# Designing a minibinder against a bacterial ACT domain-containing protein

An exposed β-strand poses a double chemical problem. Its backbone amides and carbonyls need hydrogen-bond partners in the right register, while the side chains beside them need neighbours of suitable size and polarity. The site on this target, a bacterial ACT domain-containing protein, consisted largely of two such stretches of strand, with helix and loop nearby.

Target sequence: MSTKARRIQTLDITLPAEMGALARIYSGFHEAGVNVTASWGYEMSPSQAQAHFYVQDVEKARKTLTTMGMKPKLNDAVWFEGDNKSGAYAEMLNKVAKAGVNISATDAFAIGDRFASVLFVAEAKDFAPLCKALNI

Starting binder, 79 residues: MKEPVSLKYDPKTKILTVTAEYTDADGNSRKVTGDVPANGGDAKVEEAEPEDLSPDTTEVTVTFKLDGETATFTAVVRH

A model of the two together, with the target as the first chain:
């Protein structure tokens, strides 16, 4: 019955838009014992993609990525989760849209009776308006 | 020709990867990927539906089974 929005940080990386790039990162996380809550990838151009990782141990994940030769950055995002009931995710998206917040993407997984989702802002300046629209 | 959706489970990392392809307003193919830890290796695509919400926004929904439970991946991307 309840839904929650909260501020999180993700580790963000720009990657070549090529097959297997994310799989290599996940293999490195697995070997290092990094637990990933979720991650997402978006093609920004035919040659580049953005990946976002929401992880349990940020410092371990950052070290793993750096050891692999990558340059992760911490960015702000919103995590929205709750019971997988009649349109909670759609209601949240409508609230954000009515506030005119500039979102680059949002994603949700629903498994069984629960869902979890993330909202990414287009630019850093859009994060505070997003939080305000969601009263967090 | 092309499959607009793929599900891949890597038993080594125990990550389920959902990749969905959609066409933006300019006609260009784009992909979105979601990755989530999963304990089961039994994932099967049932349906995938890209839908334009507006001229610059596309919603992609993938319905699949994971260990006998119905699951969805939804992405809303502004392009």

All structures here were modelled, so every effect on binding is a prediction rather than a measurement. Each candidate was made from the best design so far, called the parent, and compared with it. Changes always refer to the binder.

1. V76N+V77T altered the binder's sixth strand. Val76 had lain against target Thr106 and paired with its backbone, while Val77 touched target Tyr42. The candidate came out behind in the prediction and gave no reliable pose. Both changes put polar groups where hydrocarbon had met the target, which may have made these positions costlier to bury.

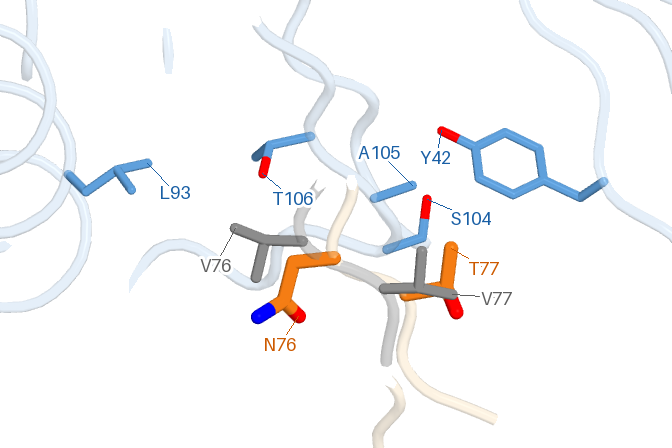
V76N+V77T near target Tyr42, Ser104 and Thr106, with old side chains in gray, new ones in orange and target residues in blue. Each close-up shows one of several predicted models, with close polar atoms joined by dashes; the text counts only contacts that most of the models share.

2. A71W+T74I changed the same strand, where Ala71 had touched target Ile111 and Thr74 had paired with the backbone of target Ala108. The modelled interaction became much weaker, and the binder's placement was uncertain. Tryptophan may have been too large for the space beside Ile111, though its effect could not be separated from that of Ile74.

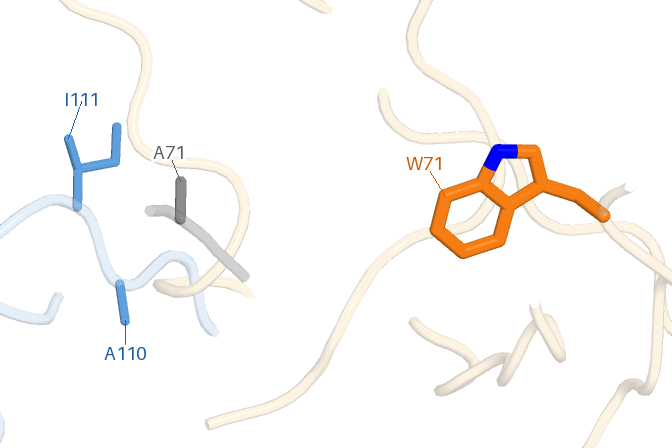
A71W laid onto the parent's pose, beside target Ala110 and Ile111.

3. T70S+V77A trimmed two side chains. Thr70 had formed a backbone hydrogen bond with target Gly112, and Val77 had rested on target Tyr42. This was a poorer predicted binder, without a dependable pose. Serine can make the same backbone bond as threonine, so reduced cover for the tyrosine ring seemed the likelier cost.

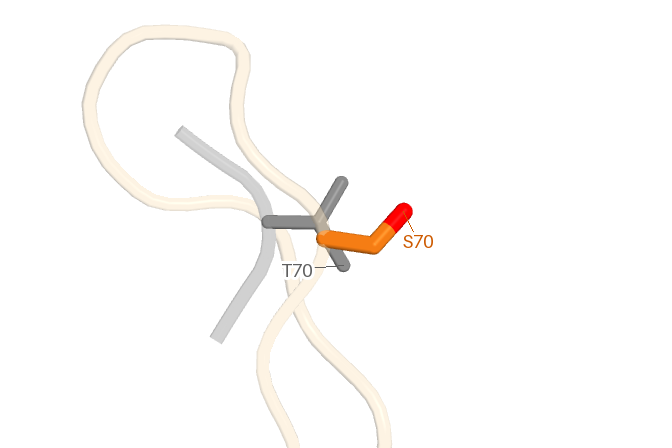
T70S, with no target residue close enough to be drawn.

4. V32A+R78L touched the third and sixth strands. Val32 had contacted target Tyr42, while Arg78 had hydrogen-bonded to target Asn102 and both touched and backbone-paired with target Ser104. The prediction put the candidate behind, with its position unresolved. Alanine offers less surface to an aromatic ring, and leucine's side chain cannot hydrogen-bond, so either change could have hurt.

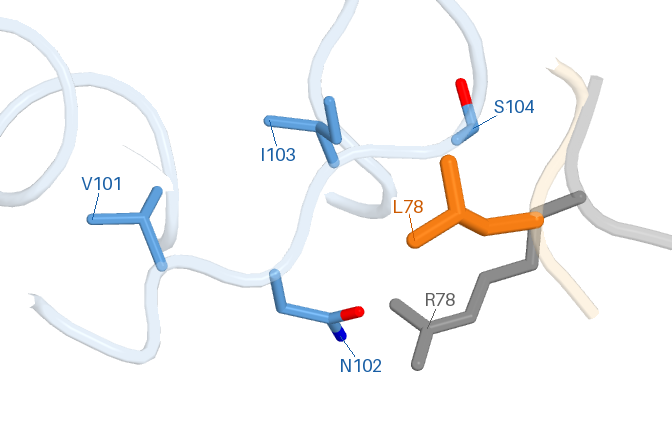
R78L near target Asn102, Ile103 and Ser104.

5. D35N+L66R removed a negative charge and added a positive one. Asp35, in the third strand, had touched target Tyr26 and Ser39, hydrogen-bonding with the serine and pairing with its backbone. Leu66, in the fifth, had met target Ile111. The result was a far poorer predicted binder with no trustworthy pose. A charged group beside the nonpolar isoleucine was a plausible cause, though this pair alone could not establish it.

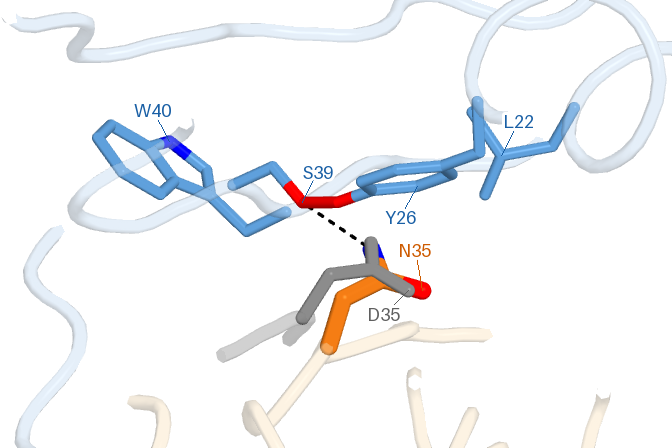
D35N among target Leu22, Tyr26, Ser39 and Trp40.

6. T33H+A75E enlarged two strand residues. Thr33 had lain against target Gly41 and paired with its backbone, whereas Ala75 had only grazed target Thr106 and Asp107. The modelled interaction weakened, and no clear binding arrangement emerged. Glutamate may have been crowded or repelled by Asp107, and histidine is generally less suited to a strand than threonine.

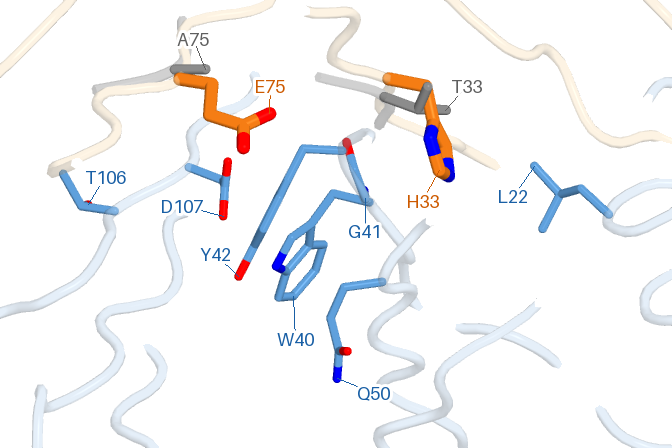
T33H+A75E near target Gly41, Tyr42, Thr106 and Asp107.

7. D35N+V36I revisited Asp35, the partner of target Tyr26 and Ser39, along with Val36, which had touched target Phe109. This candidate came out ahead in the prediction and became the parent. Asn35 kept the old contacts and added a hydrogen bond to the Ser39 backbone. Ile36 still met Phe109, while binder Lys31 stopped resting against target Glu43. An amide can donate hydrogen bonds where a carboxylate cannot, and isoleucine adds nonpolar surface, so both may have helped. Since D35N was tolerated here, L66R became the main suspect in candidate 5.

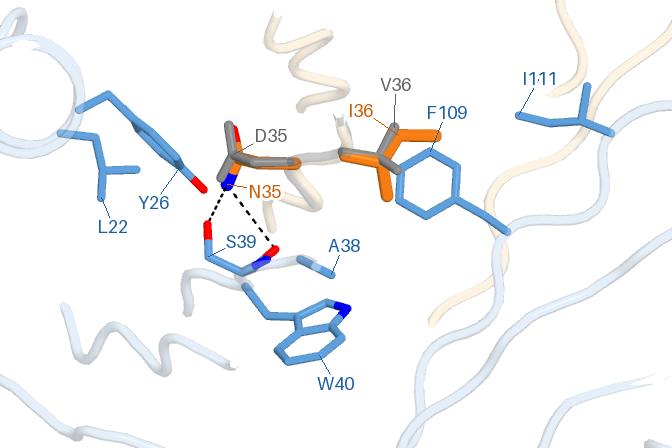
D35N+V36I near target Tyr26, Ser39 and Phe109.

8. T70E+V76I returned to the sixth strand, where Thr70 had paired with target Gly112, and Val76 had touched and paired with target Thr106. The modelled interaction grew stronger, and both changes were carried forward. Glu70 and Ile76 made the same contacts as their predecessors, leaving the gain without a direct explanation. Isoleucine may have filled the space better while keeping valine's strand-favoring β-branch.

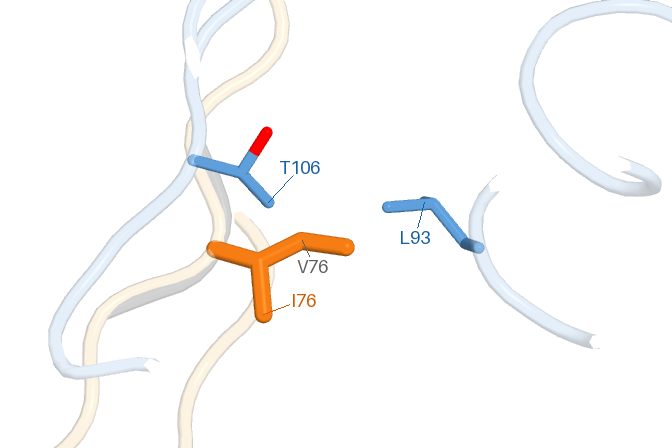
V76I beside target Leu93 and Thr106.

9. V18M+K31R replaced Val18, a second-strand residue touching target Phe109, and Lys31, which had hydrogen-bonded to target Glu43 through its backbone. The candidate fell far behind in the prediction and could not be placed reliably. Arginine preserved the charge, so suspicion leaned toward flexible methionine fitting poorly where compact valine had met the ring.

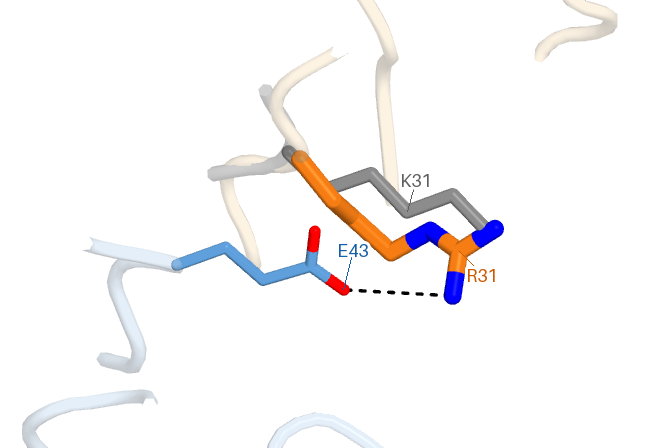
K31R beside target Glu43.

10. K31H+R78L removed two positive charges. Lys31 had paired with target Glu43, while Arg78, in this parent, had hydrogen-bonded to target Asn102 and the backbones of Ile103 and Ser104. It was a poorer predicted binder. His31 kept the pairing and gained another hydrogen bond and close contact with Glu43, and binder Thr33 added a bond to the backbone of target Gly41. Leu78 lay against Ile103 and Ser104 and kept the Ser104 pairing, but lost the bonds to Asn102 and Ile103. That loss may have outweighed the gains, consistent with candidate 4.

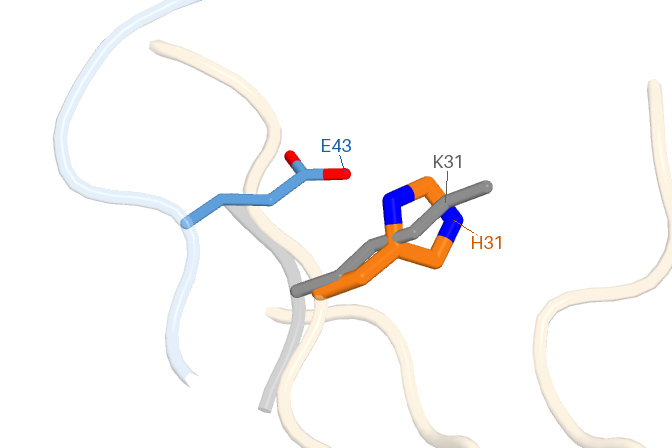
K31H beside target Glu43.

11. I15F+I76L exchanged two isoleucines. Ile15, in the second strand, had touched target Tyr26, and Ile76 had touched and paired with target Thr106. The modelled interaction weakened sharply. Phe15 met Tyr26 and also reached target Val36, Leu76 kept the old contacts, and binder Lys31 again rested against target Glu43. However, binder Thr13 lost contact with target His30, as did binder Pro37 with target Thr37. The larger ring may have displaced that side of the interface, and leucine lacks the β-branch of valine and isoleucine.

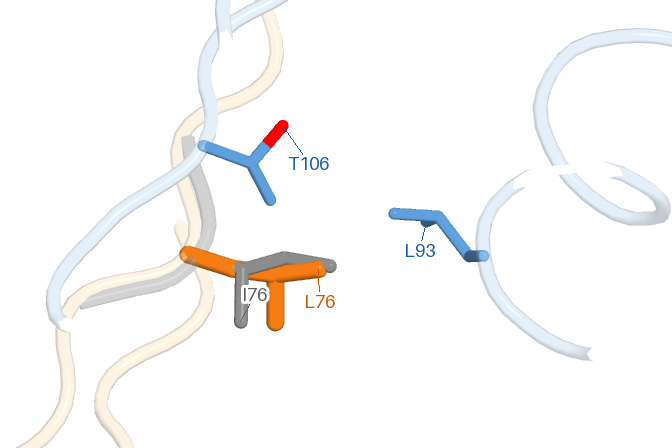
I76L beside target Leu93 and Thr106.

12. K31V+F73L altered Lys31, the backbone partner of target Glu43, and Phe73, which had lain against target Asp107 and Phe109 from the sixth strand. This made a much poorer predicted binder of uncertain pose. Leucine cannot reproduce a broad aromatic face, and removing the charge near Glu43 may have added to the cost.

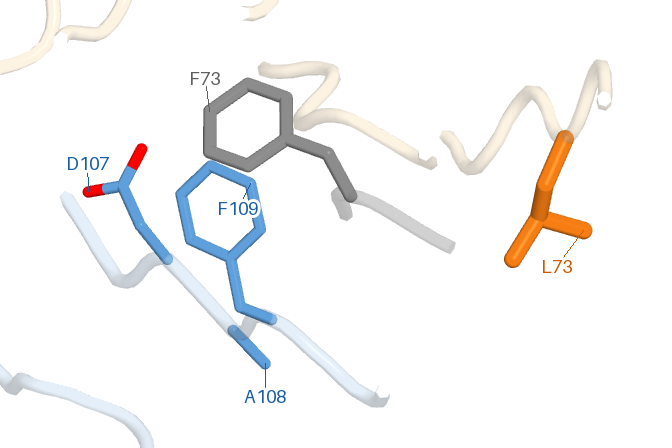
F73L laid onto the parent's pose, near target Asp107, Ala108 and Phe109.

13. K31E+L66A reversed the charge of Lys31, paired with target Glu43, and shortened Leu66, which in this parent only brushed target Ile111. The candidate came out far behind in the prediction, with no settled placement. Like charges may have repelled at Glu43. Leu66 may also have supported the binder's own fold, which would fit the poor results with both arginine and alanine.

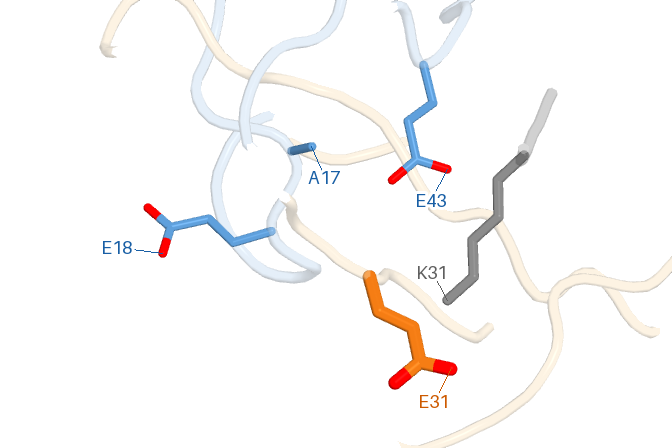
K31E laid onto the parent's pose, near target Ala17, Glu18 and Glu43.

14. V18Q+A71L changed Val18, which had touched target Phe109, and Ala71, which had touched target Ile111. The modelled interaction was much weaker and its geometry unreliable. Alongside candidates 2 and 9, this suggested that position 71 had little spare room and position 18 preferred a compact nonpolar residue, although neither was tested alone.

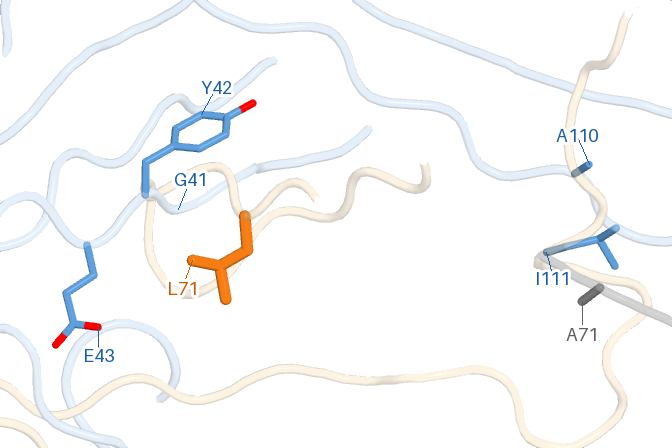
A71L laid onto the parent's pose, near target Tyr42, Glu43, Ala110 and Ile111.

15. N35Q+E70N lengthened Asn35, which had touched target Tyr26 and hydrogen-bonded with target Ser39, and replaced Glu70, the backbone partner of target Gly112. The prediction came out about level, and the parent was retained. Gln35 kept its backbone pairing and a hydrogen bond with Ser39 and gained a bond to Tyr26, but lost the extra backbone bond and close fit against Ser39. Asn70 still paired with Gly112. The trade at position 35 may have balanced, and position 70 apparently did not need a charge.

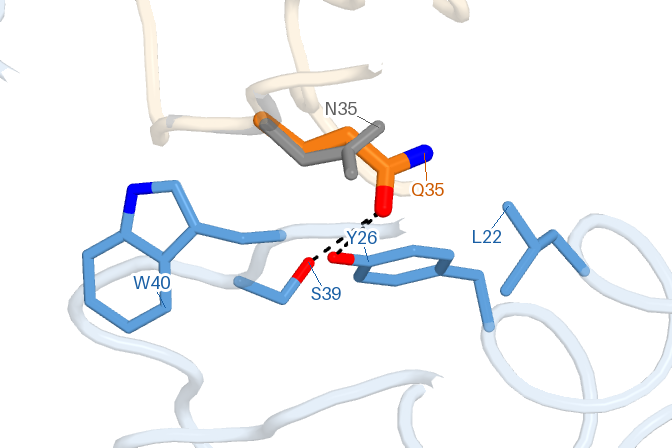
N35Q among target Leu22, Tyr26, Ser39 and Trp40.

16. R30H+A75M changed two residues with only glancing contacts: third-strand Arg30 with target Glu43 and Met44, and Ala75 with target Thr106 and Asp107. The candidate was a far poorer predicted binder and lacked a credible pose. Such faint contacts did not explain the drop. With candidate 6, it hinted that position 75 could not accommodate a long side chain, though losing Arg30's charge may also have mattered.

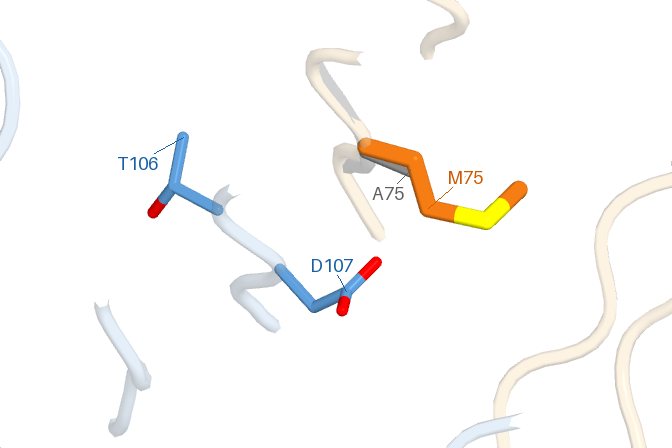
A75M near target Thr106 and Asp107.

17. T17S+E69K altered second-strand Thr17, which had no consistent target contact, and sixth-strand Glu69, which in this parent only skimmed target Ile111 and Gly112. The modelled interaction strengthened, and both changes were kept. Ser17 likewise made no lasting contact, while Lys69 settled against Ile111. Lysine's hydrocarbon stem may have covered the isoleucine, although an indirect effect of Ser17 remained possible.

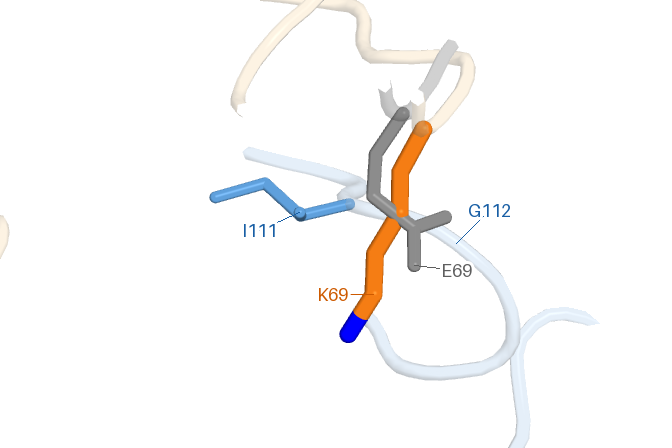
E69K beside target Ile111 and Gly112.

Candidate 17 was the best design overall, carrying T17S+D35N+V36I+E69K+T70E+V76I. It was a far better predicted binder than the starting design, and its interface was modelled with confidence.

Final sequence: MKEPVSLKYDPKTKILSVTAEYTDADGNSRKVTGNIPANGGDAKVEEAEPEDLSPDTTEVTVTFKLDGKEATFTAIVRH

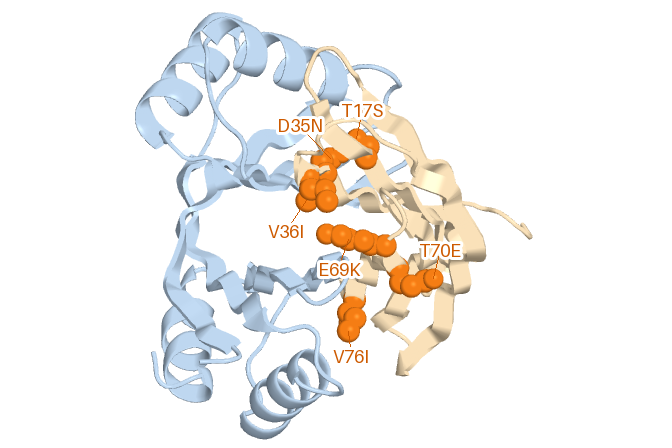
The whole final complex, with the target in pale blue, the binder in pale orange and side chains that differ from the start as orange spheres.

For this target, the predictions favored a binder that paired with both strands. Binder positions 31, 33 and 35 bonded to the backbones of target Glu43, Gly41 and Ser39, while positions 70, 72, 74, 76 and 78 bonded to target Gly112, Ala110, Ala108, Thr106 and Ser104.

Around that framework, they favored closely fitted nonpolar side chains: binder Val18, Ile36, Phe64 and Phe73 at target Phe109; Leu66 and Ala71, with the stem of Lys69, at target Ile111; Val32 and Val77 at target Tyr42; Ile15 at target Tyr26; and Ile76 at target Thr106. The favored polar residues were an amide at 35 for target Ser39, lysine at 31 near target Glu43, and arginine at 78 for target Asn102. Position 70 accepted either glutamate or asparagine.

The predictions argued against enlarging binder positions 15, 71 or 75, shrinking 32, 66, 73 or 77, putting long flexible residues at 18, giving up the β-branch at 76, or removing the polar tip at 78. Because changes came in pairs, these preferences remained inferences, best supported where different candidates pointed the same way.